Q: The target is a DUF732 domain-containing protein from Rhodococcus tukisamuensis, possibly just one domain of it: MPPAGIQASEPATPEPVAAVSDPVDARSPEQVVAESGDKGQRYLRALRGAGIPPAGMDAQEILYAQGLCRARAEGTSRAELLREFDAVGQAYSKFTPLSPGQVAEAYVVTAEQHYC

The starting design is a 79-residue minibinder: EISEEEMKKEIKKMAKKVNSPEFLKGLKKLAKKYGLDTPEKLEALRKIHLYYYAFTDYKKKQGKTKVPFKEQLRFEKLV

Computed backbone of the complex, before any changes:
């Protein structure tokens, strides 16, 4: 089992995501971040520049970008993507002065510009 | 497509984890590291972790690393 200290910015819980279970196929937060490579790092930096502060959820933010790019490739409109990100906007606006709509737009636009 | 009942079941299962004293102790350390240690921000951070755990557990049960994007965000709406 790899040591828990591979993350650059660790979750504070003893076993955040990876500990829930087991073998079938849970990419750890470290694996999600690592597999996204330089593109993931540029995307995360661009998110911070757009006003979304780090909160130790880099892996989840990368999963948002991956899902958004897939949905876009399948023909989902920008308007629909923004509606689907409303819940993300509501959740992450608690960490920033941006409104929920501004947060949703930041995630959608940043992924389009830097991850897709 | 996953039903809302199945999503809520996963969320309820993972809620026990994110409400445990051990998890909350670690969450407070994380929140302090990022300047998110007010009650409102801490609760928001806990909900985001709950979503992540519930969604990850769902993917493991399905044997998948990727799930349709709309299903991914439906978990977020229920948390």

How does it sit?

A: Structures and changes in binding here are all computed, not measured. The binder's third helix lies against target Met57, Gln60, Tyr64 and Phe95, and its fourth against Leu68, Leu81, Phe85 and their neighbours. Its second helix reaches the target loop around Ala55. Each candidate is compared with the parent, the best design so far.

Q: Binder His49, in the third helix, packs against target Met57. How does His49Trp affect the bound state?

A: It is predicted to be stabilised, and this candidate becomes the parent. Trp49 reaches target Pro29 and Gln60, probably because its larger ring spans more surface. Binder Tyr51 loses Gln60, but Tyr52 gains target Leu63 and a hydrogen bond to the Arg27 backbone.

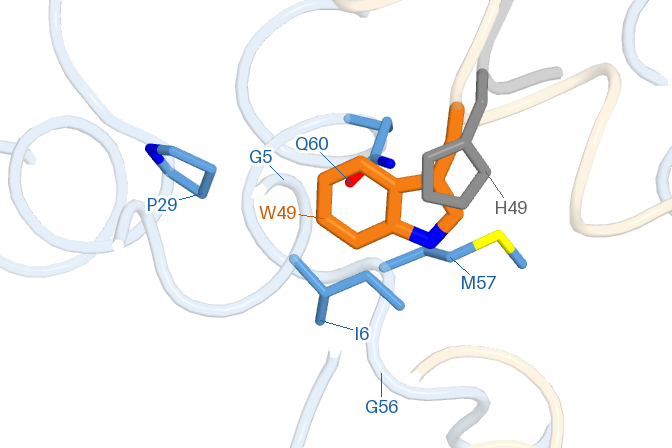
His49Trp near target Pro29, Met57 and Gln60, with the old side chain gray, the new one orange and target residues blue. Throughout, dashed lines are the polar contacts of just the one model drawn; the text follows the consensus of the predictions, so the two can differ.

Q: Binder Phe23 has no steady contact, while Lys70, in the fourth helix, forms a salt bridge with target Glu80 and touches Glu84. How do Phe23Leu and Lys70Gln alter the interaction?

A: The predicted interaction is greatly diminished, and no reliable pose emerges. Removing a positive charge beside two glutamates may hurt, but so may losing the phenylalanine ring.

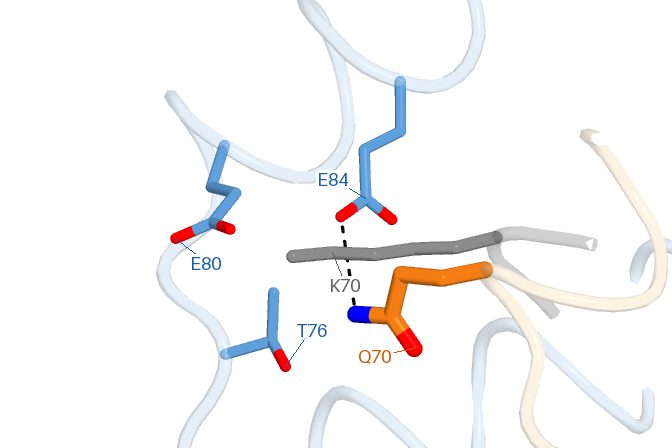
Lys70Gln near target Glu80 and Glu84.

Q: Binder Tyr53, in the third helix, has no steady contact in this parent. Does Tyr53Thr, with Lys70Tyr at that same salt bridge, make a better binder?

A: No, a far worse one by prediction, again without a dependable pose. Both candidates neutralise position 70, which hints that its charge matters, though neither isolates it.

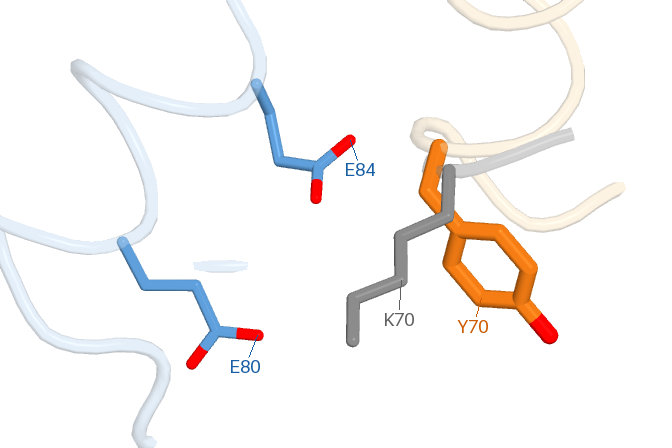
Lys70Tyr near target Glu80 and Glu84.

Q: What does Tyr53Glu alone do to the bound state?

A: It is destabilised in the model. Glu53 finds no steady partner either, and binder Leu45 loses target Phe95. The contacts leave the cause unclear.

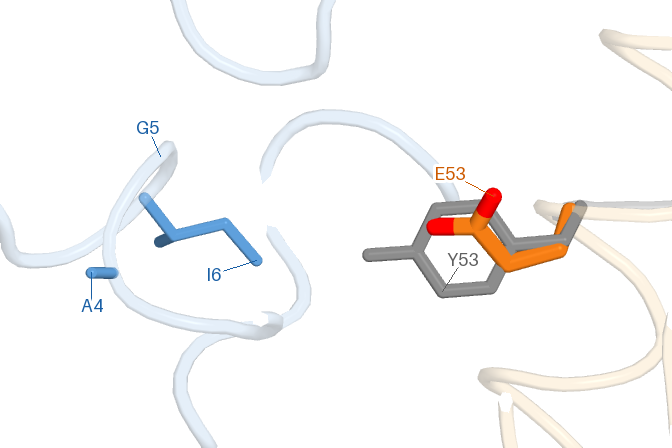
Tyr53Glu near target Ala4, Gly5 and Ile6.

Q: Binder Phe55 rests on target Leu63, and Leu73 on target Tyr64, Glu84 and Phe85. How do Phe55Tyr and Leu73His change the interaction?

A: It is expected to be much weaker. Tyr55 keeps Leu63, and His73 keeps the aromatic partners but loses Glu84. Both mutations add polarity against hydrophobic surface, so either could be responsible.

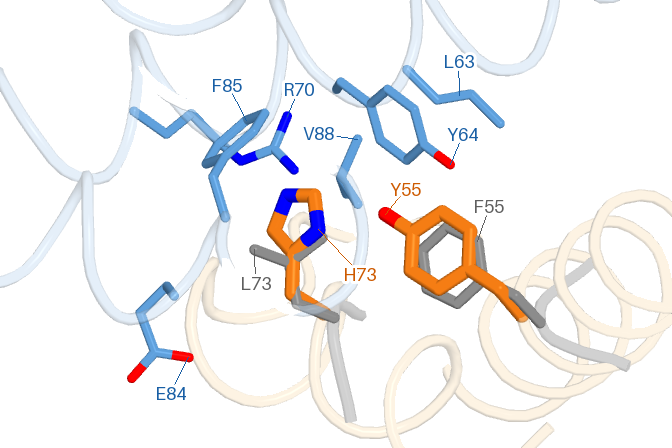
Leu73His and Phe55Tyr with target Leu63, Tyr64, Glu84 and Phe85.

Q: Binder Phe69, in the fourth helix, sits among target Gly67, Leu68, Ala71, Leu81 and Phe85. Does Phe69Tyr improve the binder?

A: No, it is predicted to be far worse. Tyr69 gains a hydrogen bond to target Glu84 but loses Leu68. This hydrophobic pocket seems to accommodate a hydroxyl poorly, even one with a partner.

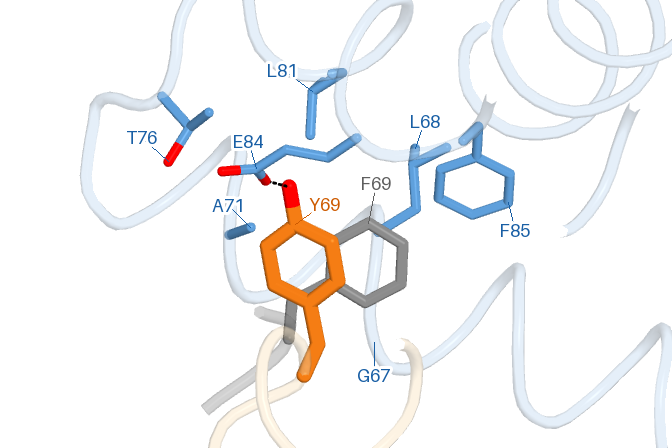
Phe69Tyr among target Leu68, Leu81, Glu84 and Phe85.

Q: Binder Trp49 covers target Pro29 and Gln60, and Tyr51 leans on target Tyr64. What is the impact of Trp49Thr with Tyr51Trp on the bound state?

A: The computed bound state is less stable. Trp51 adds Gln60 and Leu63, but Thr49 only grazes target Gly5 and Gln60. Extra bulk at 51 apparently cannot replace the ring at 49.

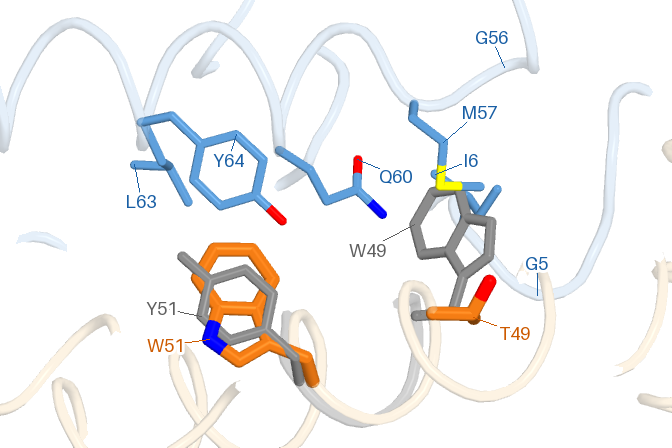
Trp49Thr and Tyr51Trp with target Gly5, Gln60, Leu63 and Tyr64.

Q: In the third helix, binder Ala44 touches target Lys94 and Phe95, and Ile48 touches Met57, Gln60, Ala91, Tyr92 and Phe95. How do Ala44Val and Ile48Met alter the interaction?

A: They leave the predicted interaction about the same, so the parent stays. Val44 adds Ala91, while Met48 keeps only Met57 and Tyr92. Gains and losses may cancel.

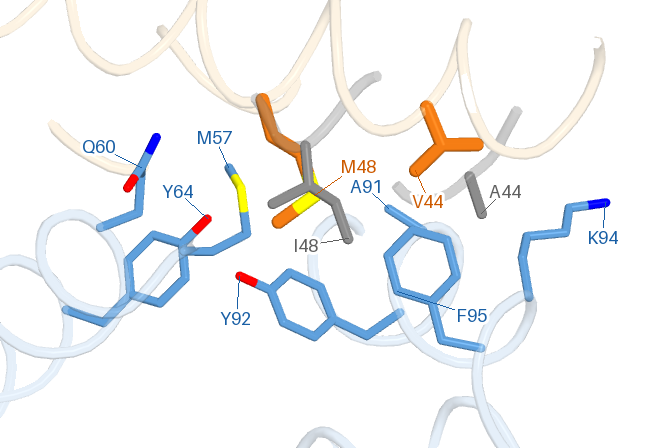
Ile48Met and Ala44Val with target Met57, Ala91, Tyr92 and Phe95.

Q: Binder Tyr34 lies on the target's Pro54, Ala55 and Gly56 loop, and Gln72 hydrogen-bonds to the target Leu63 backbone. Do Tyr34Leu and Gln72Ile give a better binder?

A: No, the prediction is far worse, with no trustworthy pose. Leucine lacks the flat ring and isoleucine's side chain cannot hydrogen-bond; either loss might explain it.

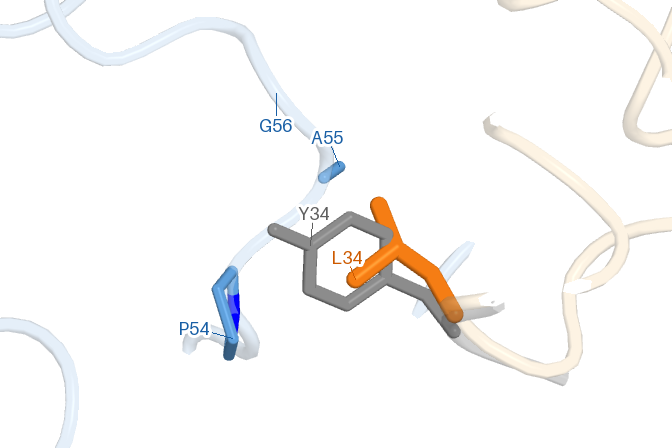
Tyr34Leu beside target Pro54, Ala55 and Gly56.

Q: Binder Lys70 pairs with target Glu80 and touches Glu84. Binder Glu76 hydrogen-bonds to target Tyr64 and contacts Ala87 and Val88. How does the bound state respond to Lys70Arg and Glu76Gln?

A: It is modelled as more stable, and both mutations carry forward. Arg70 keeps Glu84 without the Glu80 salt bridge, so that bridge appears dispensable. Gln76 retains the glutamate's contacts. Shedding a negative charge near an acidic target surface may help, though neither mutation is tested alone.

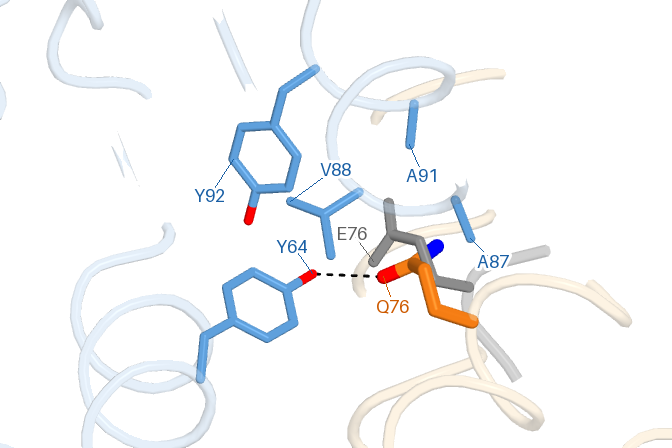
Glu76Gln with target Tyr64, Ala87 and Val88.

Q: Binder Lys33 has no steady partner in this parent, and Ile48 still nestles between target Met57 and Phe95. What do Lys33Met and Ile48Met do to the interaction?

A: It is essentially unaltered in the prediction, and neither is kept. Met33 makes no steady contact, and Met48 touches just target Met57 and Tyr64. Methionine again seems tolerated at 48 despite its sparser packing.

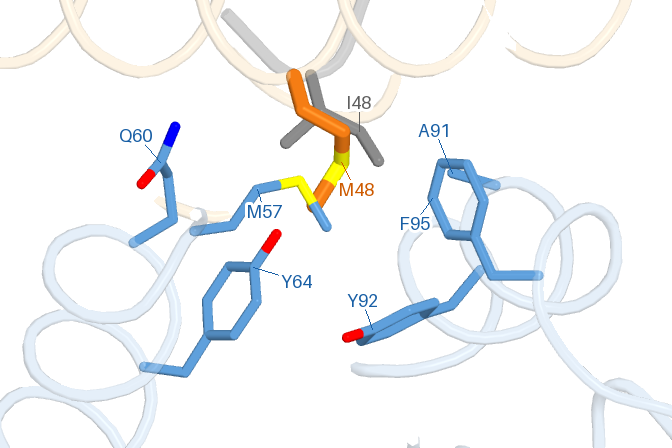
Ile48Met with target Met57, Tyr64, Tyr92 and Phe95.

Q: In the third helix, binder Lys59 lies close to target Arg27, and Lys60 touches target Val24. Do Lys59Met and Lys60Arg make a better binder?

A: Yes, a far better one by prediction, and it becomes the parent. Met59 only brushes Arg27, and Arg60 has no steady contact. The pose shifts, bringing binder Val67 onto target Gln66 and Gly67. Relief of repulsion between like charges at 59 is a plausible reason, but the two mutations are not separated.

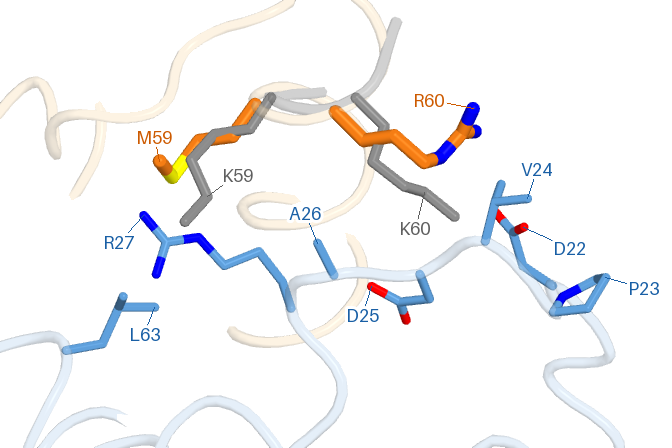
Lys60Arg and Lys59Met near target Val24, Asp25 and Arg27.

Q: Binder Thr56 just grazes target Leu63, and Lys33 remains unpartnered. How do Lys33Glu and Thr56Ser affect the bound state?

A: It is predicted to be strongly destabilised. Neither new residue makes steady contact, yet the pose moves, and binder Tyr34 loses target Gly56 while Leu45 loses Met57. The contacts do not reveal why.

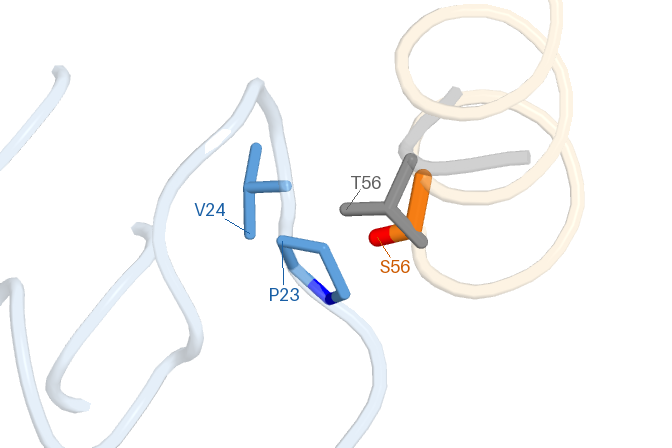
Thr56Ser near target Pro23 and Val24, with the old binder laid onto the new pose.

Q: Binder Leu30, in the second helix, touches target Gly56. Gln72 bonds to the target Leu63 backbone and rests on Tyr64. How do Leu30Ile and Gln72Arg alter the interaction?

A: The computed interaction is sharply diminished. In a shifted pose, Ile30 meets target Pro3 instead, and Arg72 touches Leu63 without the hydrogen bond. That bond may matter, though position 72 never changes alone.

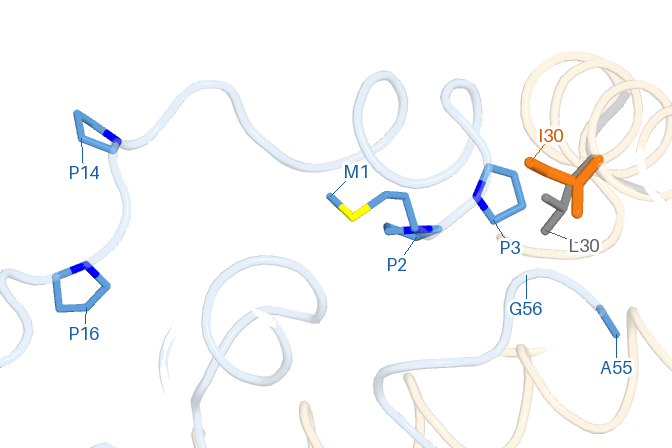
Leu30Ile with target Pro3, Ala55 and Gly56.

Q: Binder Tyr34 still covers the target's Ala55 loop, and Leu73 contacts target Glu84 and Phe85. Is the binder better with Tyr34Gln and Leu73Ala?

A: No, it is expected to be much worse. The pose changes, with Gln34 keeping only Pro54 and Ala73 only Phe85. Smaller side chains probably leave both patches poorly covered.

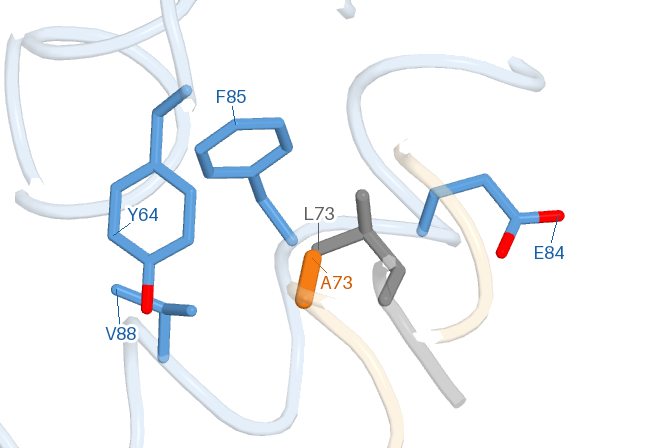
Leu73Ala with target Tyr64, Glu84 and Phe85.

Q: Binder Ala44 meets target Lys94 and Phe95, and Leu45 meets Met57 and Phe95. What do Ala44Ile and Leu45Lys do to the bound state?

A: Its predicted stability barely changes, so the parent stands. Ile44 adds Ala91, which binder Ile48 loses. Lys45 keeps the leucine's partners and hydrogen-bonds to the target Ala55 backbone. Its long hydrocarbon stem likely substitutes for leucine.

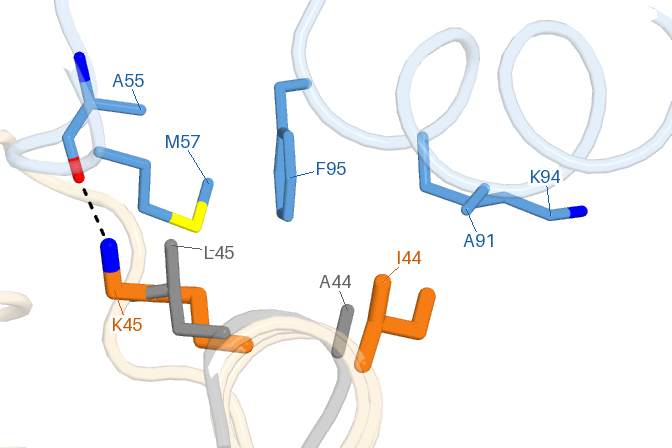
Leu45Lys and Ala44Ile with target Ala55, Met57, Ala91 and Phe95.

Q: Binder Glu22 and Lys33, in the second helix, lack steady contacts. How do Glu22Asp and Lys33Arg change the interaction?

A: They leave it much the same in the model and are not kept. Both preserve charge and neither finds a lasting partner, which probably explains it.

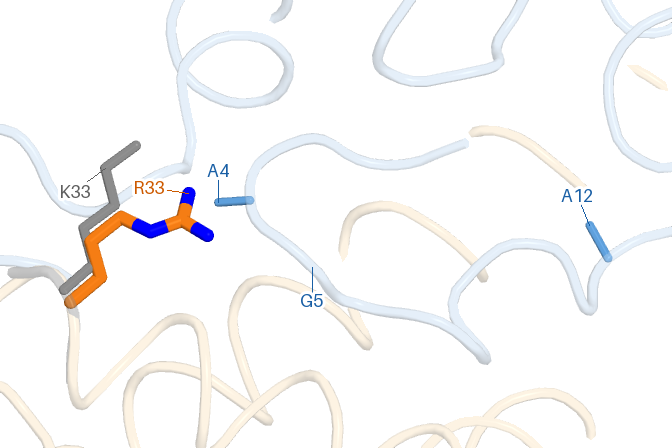
Lys33Arg near target Ala4, Gly5 and Ala12.

Q: Binder Trp49 now spans target Ile6, Pro29, Met57 and Gln60, and Tyr51 rests on target Tyr64. Do Trp49Ser and Tyr51Gln improve the binder?

A: No, they are predicted to make it far worse. Gln51 hydrogen-bonds to Gln60, but Ser49 scarcely reaches Met57. The pose shifts, and binder Tyr52 loses its hydrogen bonds to the backbone of target Arg27 and Ser28. One polar contact seems a poor exchange for two aromatic rings.

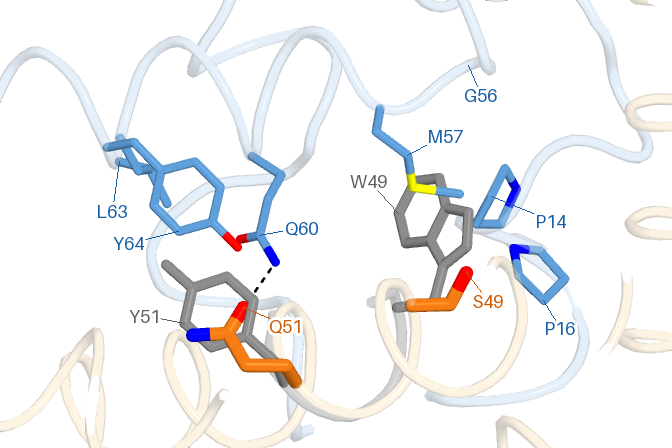
Trp49Ser and Tyr51Gln with target Met57, Gln60 and Tyr64.

Q: Which design is best overall?

A: The one carrying His49Trp, Lys59Met, Lys60Arg, Lys70Arg and Glu76Gln. It is predicted to bind far better than the start, with a confidently modelled interface: EISEEEMKKEIKKMAKKVNSPEFLKGLKKLAKKYGLDTPEKLEALRKIWLYYYAFTDYMRKQGKTKVPFREQLRFQKLV

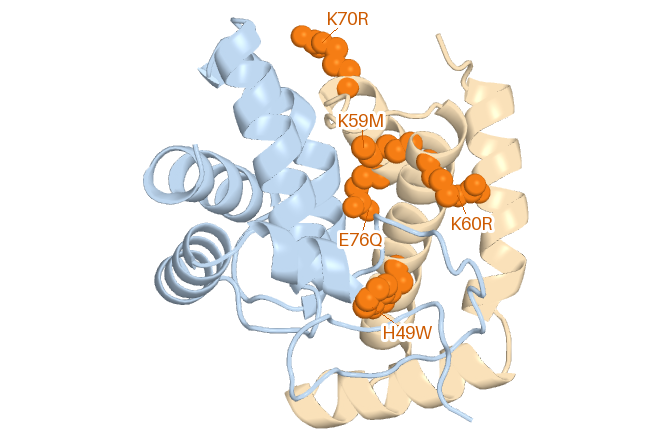
The final complex, with the target pale blue, the binder pale orange and side chains that differ from the start as orange spheres.

Q: What does this target want from a binder?

A: The predictions favor aromatic and hydrophobic packing from the third and fourth helices. The clearest cases are binder Trp49, over target Pro29, Met57 and Gln60, and Phe69, in the pocket lined by target Leu68, Leu81 and Phe85. Paired mutations also point, less firmly, to keeping binder Tyr34 on the Ala55 loop, Leu73 against Phe85, and Gln72 bonded to the Leu63 backbone. Binder Tyr52, never varied, adds backbone hydrogen bonds to target Arg27 and Ser28, while positions 44, 45 and 48 cover target Phe95 and tolerate some variation.

For charge, they favor a neutral residue at binder 59 near target Arg27, a positive one at 70 near target Glu84, and glutamine at 76, although each comes from a paired change. They disfavor a hydroxyl on the ring at 69, glutamate at 53, small side chains at 49, and trading hydrophobic packing for a new hydrogen bond.